The binder covered a mostly helix-and-loop surface of inosose dehydratase from Planctomycetia, where a hydrophobic patch and exposed aromatic rings lie among charged side chains.

Target sequence: MKRRTFIAGTAAAATLSLTLSKSLRAMQEKAKNSKYLDTMGLQLWTVRNQLAEDQSATLKAIADAGYKQVELGRVVGSESIVKEARELGMKVTSSFVDWNSVLGNDGEHPELKTIVATAKEWGLEHLVFGYIGKGHRETVDLVKKTAAKANAFGEMCNDADVKLCYHNHSFEFKPIDGETTGFDILMNEFDNDKCKFELDVFWAKIGGWDPIETLKKLDGRITQVHLKDLKEGAEINFDEGTVPHDAFEECGDGSIDMAEIMKVAEEVGALQCHVEQDQSPNPIESMTQSFAHLKGLSS

Starting minibinder, 83 residues: MRPGWSPEAEALLERMQEVRRQIEEALAEADESTAGRLAMLAFNPDTQIAYFEGRDGKLVEAAAAELDELLAYYQRVLEDARR

This is the structural model for those sequences.
Amino acid sequence: MKRRTFIAGTAAAATLSLTLSKSLRAMQEKAKNSKYLDTMGLQLWTVRNQLAEDQSATLKAIADAGYKQVELGRVVGSESIVKEARELGMKVTSSFVDWNSVLGNDGEHPELKTIVATAKEWGLEHLVFGYIGKGHRETVDLVKKTAAKANAFGEMCNDADVKLCYHNHSFEFKPIDGETTGFDILMNEFDNDKCKFELDVFWAKIGGWDPIETLKKLDGRITQVHLKDLKEGAEINFDEGTVPHDAFEECGDGSIDMAEIMKVAEEVGALQCHVEQDQSPNPIESMTQSFAHLKGLSS
Amino acid sequence: MRPGWSPEAEALLERMQEVRRQIEEALAEADESTAGRLAMLAFNPDTQIAYFEGRDGKLVEAAAAELDELLAYYQRVLEDARR
Repeated sequence: MKRRTFIAGTAAAATLSLTLSKSLRAMQEKAKNSKYLDTMGLQLWTVRNQLAEDQSATLKAIADAGYKQVELGRVVGSESIVKEARELGMKVTSSFVDWNSVLGNDGEHPELKTIVATAKEWGLEHLVFGYIGKGHRETVDLVKKTAAKANAFGEMCNDADVKLCYHNHSFEFKPIDGETTGFDILMNEFDNDKCKFELDVFWAKIGGWDPIETLKKLDGRITQVHLKDLKEGAEINFDEGTVPHDAFEECGDGSIDMAEIMKVAEEVGALQCHVEQDQSPNPIESMTQSFAHLKGLSS
Repeated sequence: MRPGWSPEAEALLERMQEVRRQIEEALAEADESTAGRLAMLAFNPDTQIAYFEGRDGKLVEAAAAELDELLAYYQRVLEDARR
């Protein structure tokens, strides 16, 4: 026998071969989602306290868990995080921005021009507009004005070869005029060339929207996904700061099917995914468990 | 004034805003490594406060307790970063 491929050629092997072909096809479909696993990020908000205590140990733990990138919580002040993450062999391609700067709020907030120039210098691919403060979202007209500010900032990002996306919470899914939600208005008002989406599936689900149907609505309008799992049976909650701490689950322990999320995310054009978990008694263990779950889906 | 905020919650908001200003000041003067640690905590205290921003009186009281814990943590990290 000169080749291994010749060995399995009996009538009983034909029946086994069909069963193996179905298993291989299932594995190949899981392996299609390995694209995200090859670039899987961690949103650093997950480990904010560990970073503040020991940056080097925390970044090493992220790399050792198998994450391939980190998403910054902020551009300003993050240069050592970017350098050290890259020295550990991880990418840094995405950062949240100071949302007060985008909204033009009073106070001392970093200038958008400086944020964008730094993002370009670091070679970031995305900036993330990640929150709309109260006073900017309670009416249709306020949401439209906020979307116009996001579009203007997105044009500034485009001029620097950086892409802007918006990261949701749950308040966007609350009806504000009849059945119309803030999220409906954002989808209509964002210029797709200037501001795309980073869908947080946890916040969509606890806001009463099915994350899979939400991804489909965002076909061609989405560049990133936050993989964040929600406790089974959680009640709808539009006030994100009142969500119980135990409603945040490690990926795979909650009610959101992460394999289906990643499959549909690829179909609708998301470029990458980031794990995030806002609350945990031990965030290092949680992020490690979440990555292991996601890796098991691809294997 | 935030509707439904207790006087204690309003006082904690003012303390959080002062701690934010001190973190931004320390960030501007810190070495690169210390700046990285502070950058995550300067993740805009207004975002964290906005999570607790007023509902009914019970929610405001719960938010005040959580803000006090966050404030104490931020002050400890700021003190550590200034050494």

Binder helix 2 supplied most of the interface, setting M40 and F43 against target W45 and its neighbours. Binder E24 and E32 formed salt bridges with target R74 and K83, respectively. All structures here were predicted, and every binding outcome was computed from them rather than measured.

## Candidate 1

R2N, A50D and A72G on the binder: predicted binding up versus the starting baseline. Binder A50, on helix 2, had only rested against target Y131. Aspartate added hydrogen bonds to target Y131 and the K134 backbone, plus a salt bridge with R137. The other two positions made no steady contact, so A50D was the likeliest contributor, though it was not isolated. All three mutations entered the baseline.

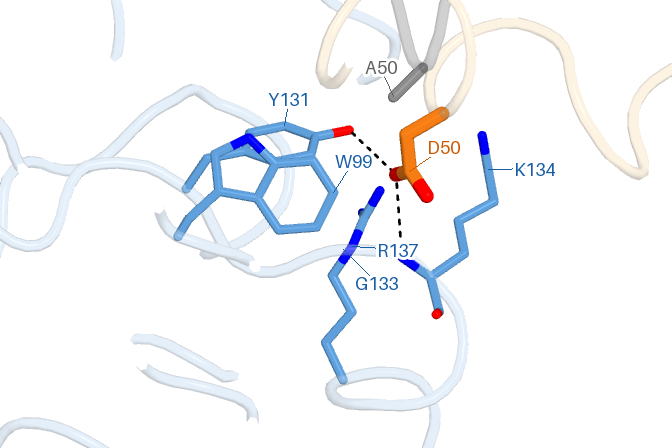
A50D beside target W99, Y131, G133, K134 and R137, with the old side chain gray, the new one orange and target residues blue. These views use one predicted model apiece and draw its polar contacts as dashes; only those that persist from model to model count as bonds in the text.

## Candidate 2

Following D50T, the target was predicted to be bound far worse than by the baseline, and no reliable complex emerged. Threonine could not replace the salt bridge to target R137. Since alanine had docked without that bridge, threonine's branched shape may also have fitted poorly.

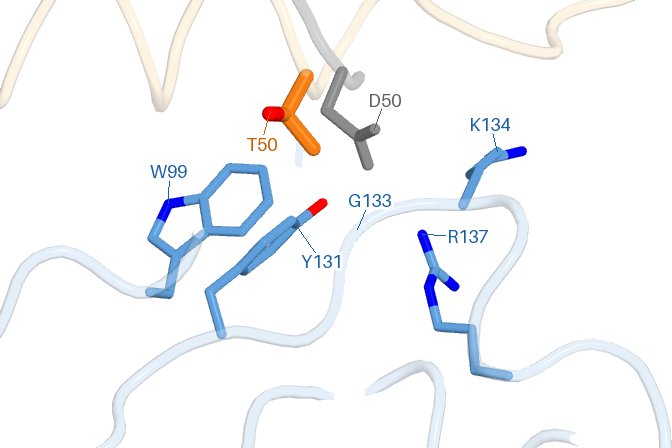
D50T beside target W99, Y131, K134 and R137.

## Candidate 3

I read E32D, M40Y and Y51F together as a loss for predicted binding. The shorter acid in the binder's loop lost target S80 and K83. On helix 2, tyrosine traded target W45 and R48 for L51 and I81, while phenylalanine kept its packing but lost a backbone hydrogen bond to target K134. Their separate costs were unresolved.

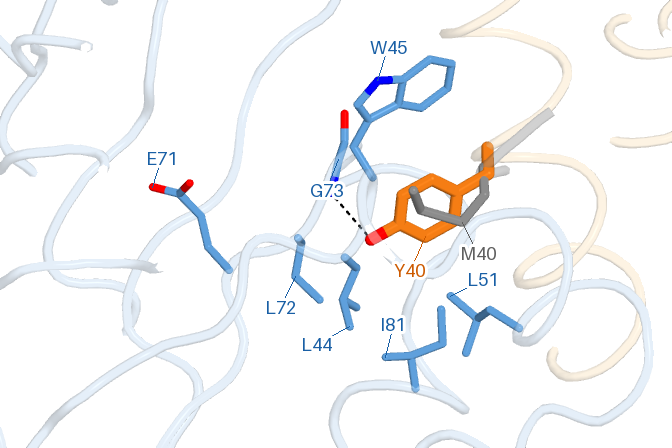
M40Y among target L44, W45, L51, G73 and I81.

## Candidate 4

With A39Q and E66D, the binder was expected to bind less strongly. Glutamine on helix 2 reached target V76, and aspartate on helix 3 hydrogen-bonded to target H245. However, binder M40 lost contact with target W45 and R48, perhaps reflecting a poorer overall fit.

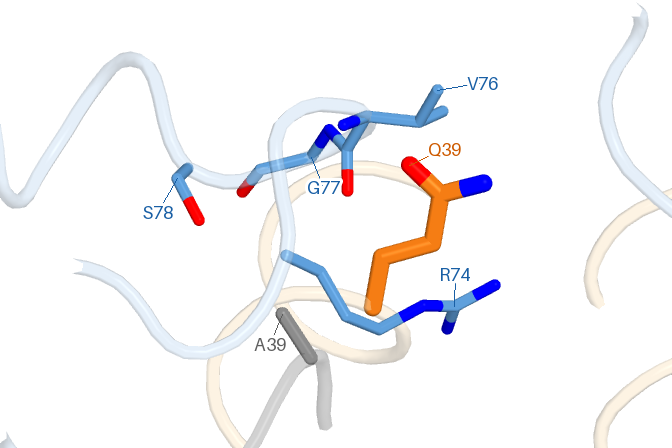
A39Q near target R74, V76, G77 and S78.

## Candidate 5

E32H and E66P on the binder: modelled binding sharply down versus the baseline. The binder could not be placed with confidence. Histidine removed the acid that had paired with target K83, and proline may have distorted helix 3 where it had touched target H245.

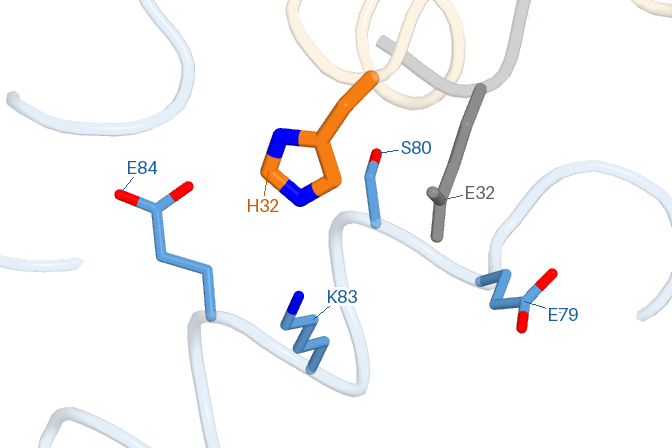
E32H near target E79, S80, K83 and E84.

## Candidate 6

Following E24Y, predicted binding was far worse than the baseline's, with no dependable docking. The helix 1 glutamate had paired with target R74, and a bulky neutral ring was presumably a poor substitute for that charge.

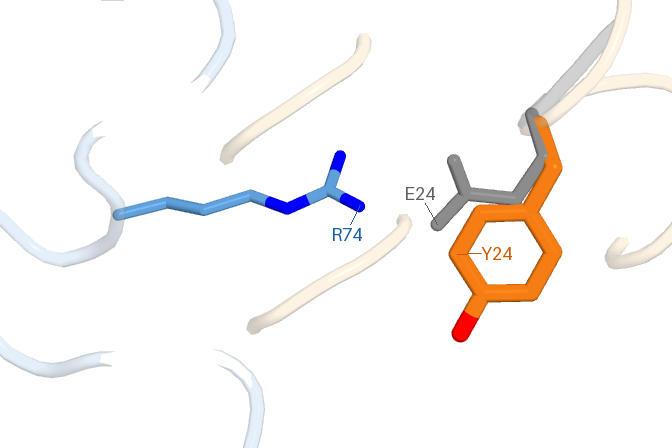
E24Y overlaid on the baseline pose, beside target R74.

## Candidate 7

Taken together, M40W and R55A were a large loss for computed binding and left the pose uncertain. Tryptophan may have crowded the patch around target L44 and W45, while alanine removed helix 2's salt bridge to target D239. Either could have been responsible.

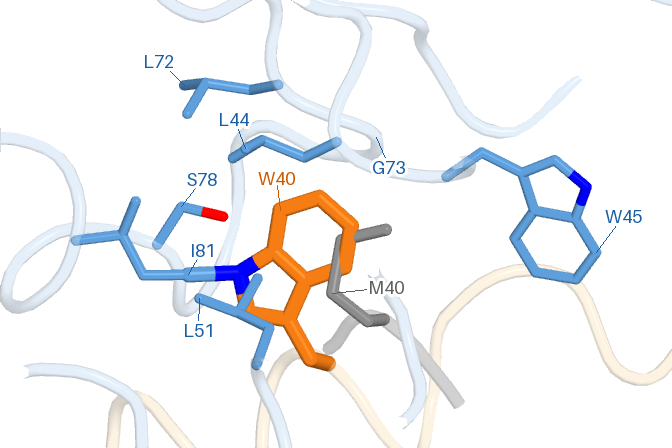
M40W among target L44, W45, L51, G73 and I81.

## Candidate 8

Carrying R37K and D50F, the binder was expected to bind far less strongly, and it found no convincing placement. On helix 2, arginine had hydrogen-bonded to the backbone of target A52. Lysine kept its charge, so I suspected phenylalanine more, as it could not reproduce aspartate's polar contacts.

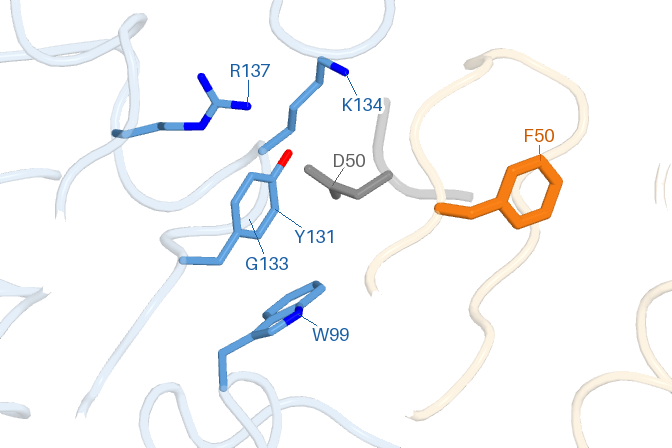
D50F overlaid on the baseline pose, near target W99, Y131, K134 and R137.

## Candidate 9

E32H alone on the binder: predicted binding far down versus the baseline. Docking again became unreliable, this time without the proline of candidate 5. The loop apparently preferred an acid facing target S80 and K83, despite the like charge of target E79 nearby.

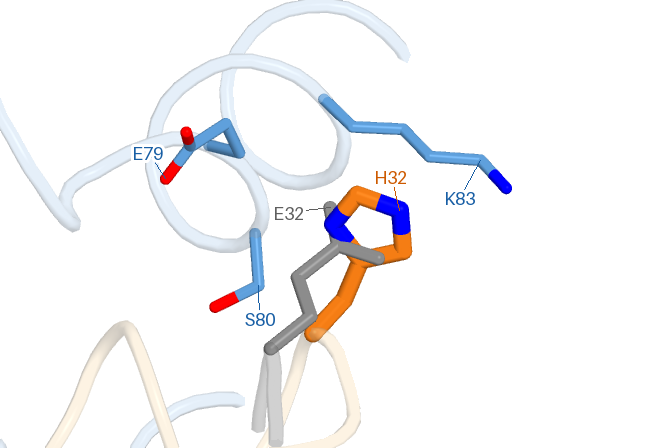
E32H beside target E79, S80 and K83.

## Candidate 10

Following P45A, the target was predicted to be bound far better than by the baseline. Neither residue touched the target steadily, but proline interrupts helical hydrogen bonding, so alanine plausibly let helix 2 settle better. Binder L27 gained contact with target G77, and binder F43 with target R74. Binder G36 moved its backbone hydrogen bond from target G77 to S80. This became the baseline.

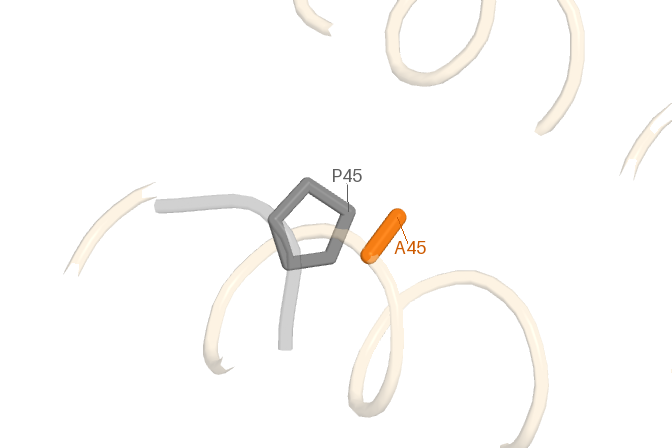
P45A, with no target residue close enough to draw.

## Candidate 11

To my eye, E66Q and Y74F were a non-event for predicted binding. In this baseline, neither helix 3 position held a steady target contact, and the replacements added none. They were not kept.

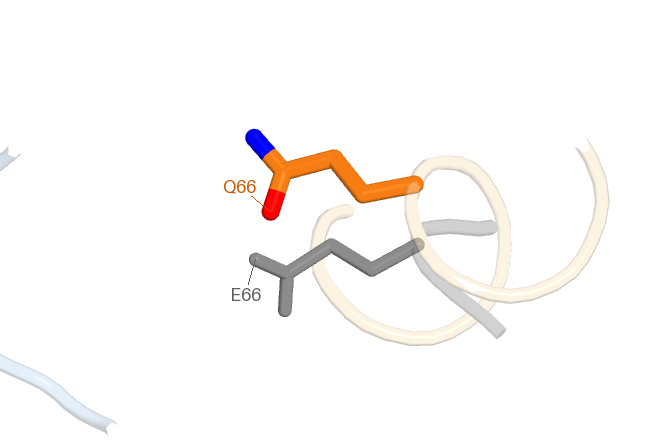
E66Q, with no target residue close enough to draw.

## Candidate 12

With E29R and E66Q, the binder was expected to bind about as strongly. Neither site engaged the target consistently, which probably explained why even a charge reversal on helix 1 was tolerated. The baseline stayed.

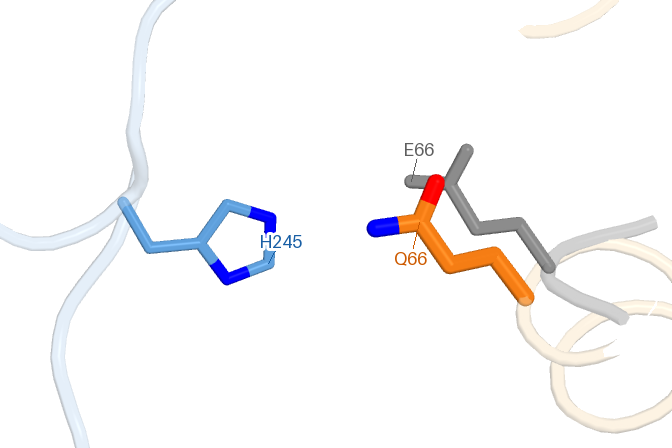
E66Q shown with target H245.

## Candidate 13

A11R and Q17E on the binder: computed binding roughly flat versus the baseline. Both helix 1 positions remained off the interface. Binder L41 picked up contact with target A52 to no evident benefit, and the pair was set aside.

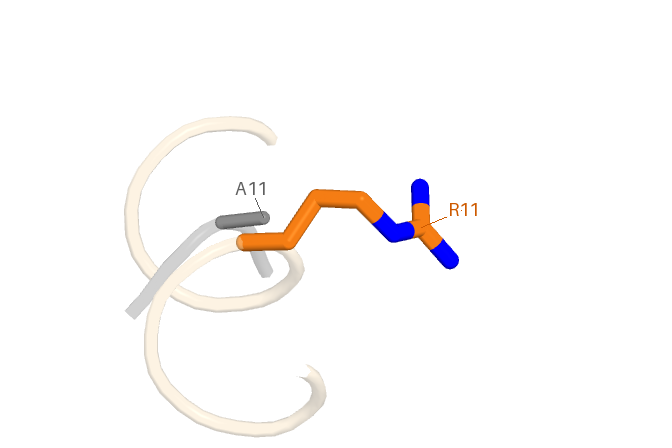
A11R, with no target residue close enough to draw.

## Candidate 14

Following F43Q and Y51R, modelled binding was far worse than the baseline's. Glutamine exchanged packing against target W45, G73 and R74 for hydrogen bonds to the target backbone. Arginine gained a salt bridge with target E240 but lost Y131, H169 and G241. The new polar contacts apparently could not replace these helix 2 rings.

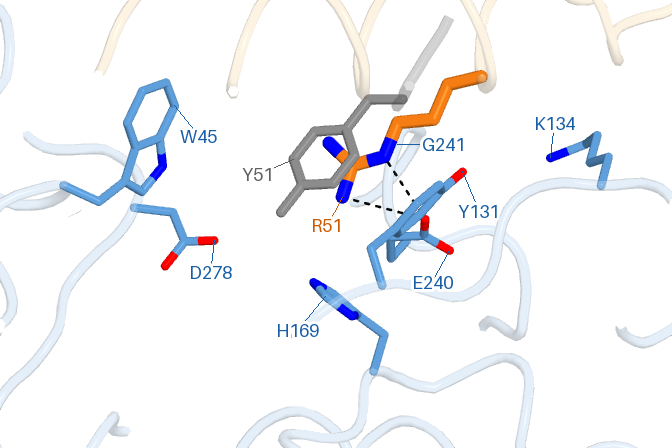
Y51R near target Y131, H169, E240 and G241.

## Candidate 15

I read L27M, R37Y and A42R as a large loss for predicted binding. The original residues had lain against target G77, hydrogen-bonded to target A52 and grazed target R74, respectively. The new arginine may have repelled R74, but there was no trustworthy pose to check.

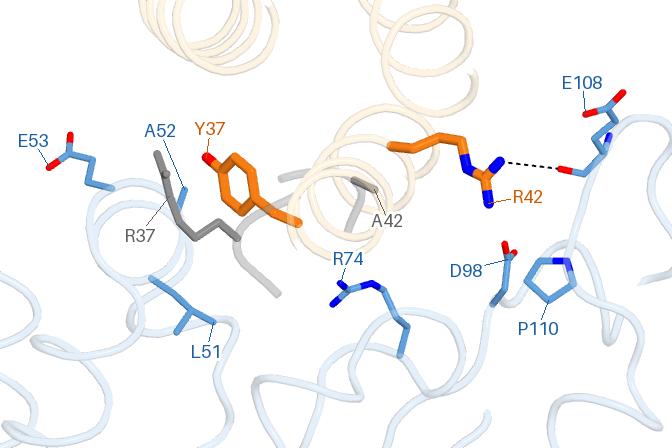
R37Y and A42R near target L51, A52, E53, R74 and D98.

## Candidate 16

With Q17E and L71D, the binder was expected to bind more strongly. Neither site, on helices 1 and 3, made steady contact, so direct interactions did not explain the gain. Elsewhere, binder R37 added a hydrogen bond to the target E53 backbone, while binder N44 lost target R48 and N49. Candidate 13 had carried Q17E without benefit, which pointed toward L71D without isolating it. Both entered the baseline.

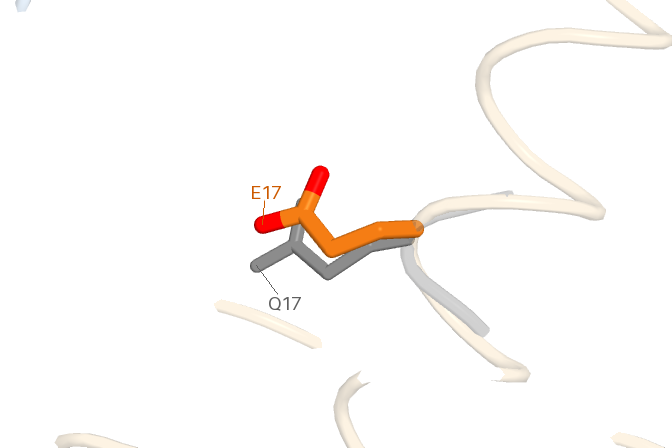
Q17E, with no target residue close enough to draw.

## Candidate 17

G36K and Y73Q on the binder: predicted binding steeply down versus the baseline. Lysine pressed against target S80 where glycine had let helix 2 skim the surface. Glutamine on helix 3 swapped packing against target N49 and E53 for a hydrogen bond to the N49 backbone. The salt bridges to target R74 and K83 also disappeared, suggesting that the binder had shifted.

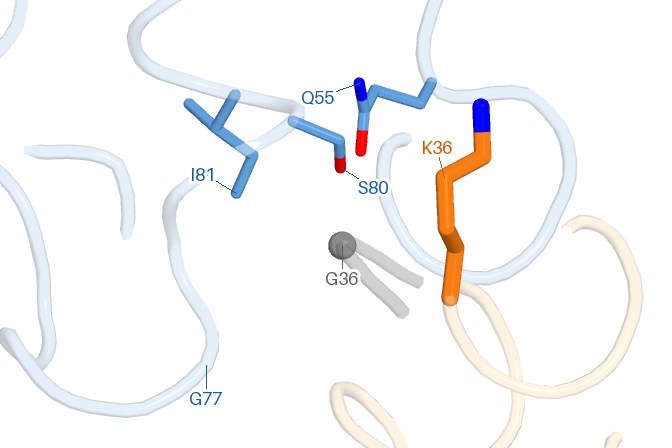
G36K beside target Q55, G77, S80 and I81.

## What the predictions favored

Candidate 16 was the best design, with far better predicted binding than the start. It carried R2N, Q17E, P45A, A50D, L71D and A72G.

Final sequence: MNPGWSPEAEALLERMEEVRRQIEEALAEADESTAGRLAMLAFNADTQIDYFEGRDGKLVEAAAAELDELDGYYQRVLEDARR

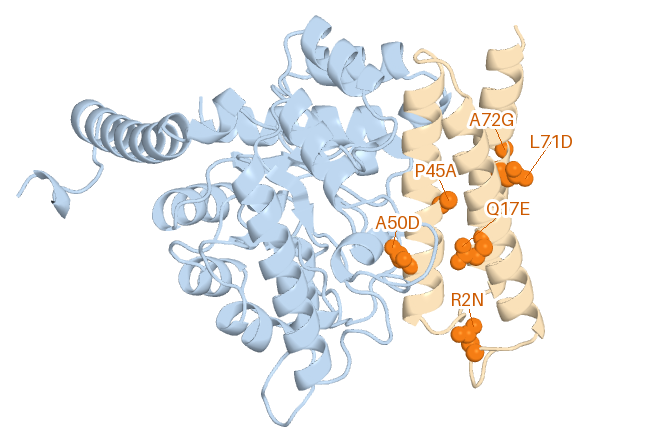
The final complex, with the target pale blue, the binder pale orange and side chains that differ from the start as orange spheres.

The predictions favored a proline-free helix 2 with hydrophobic and aromatic anchors. Flexible binder M40 lay against target L44, R48 and L51, binder F43 against target W45, and binder Y51 against target Y131 with a hydrogen bond to H169.

They also favored three binder acids: E24 for target R74, E32 for target S80 and K83, and D50, which ended up hydrogen-bonded to target W99 and Y131 without its earlier salt bridge. Small G36, basic R37 and aromatic Y73 looked worth keeping on the binder, although each was changed only alongside other mutations.

The changes to avoid, by these predictions, were replacing those acids, making the aromatic anchors polar, and adding bulk at binder positions 36, 39, 40 or 42, the last two judged only from combined mutations. Positions outside the interface were often neutral, but still supplied two of the predicted gains.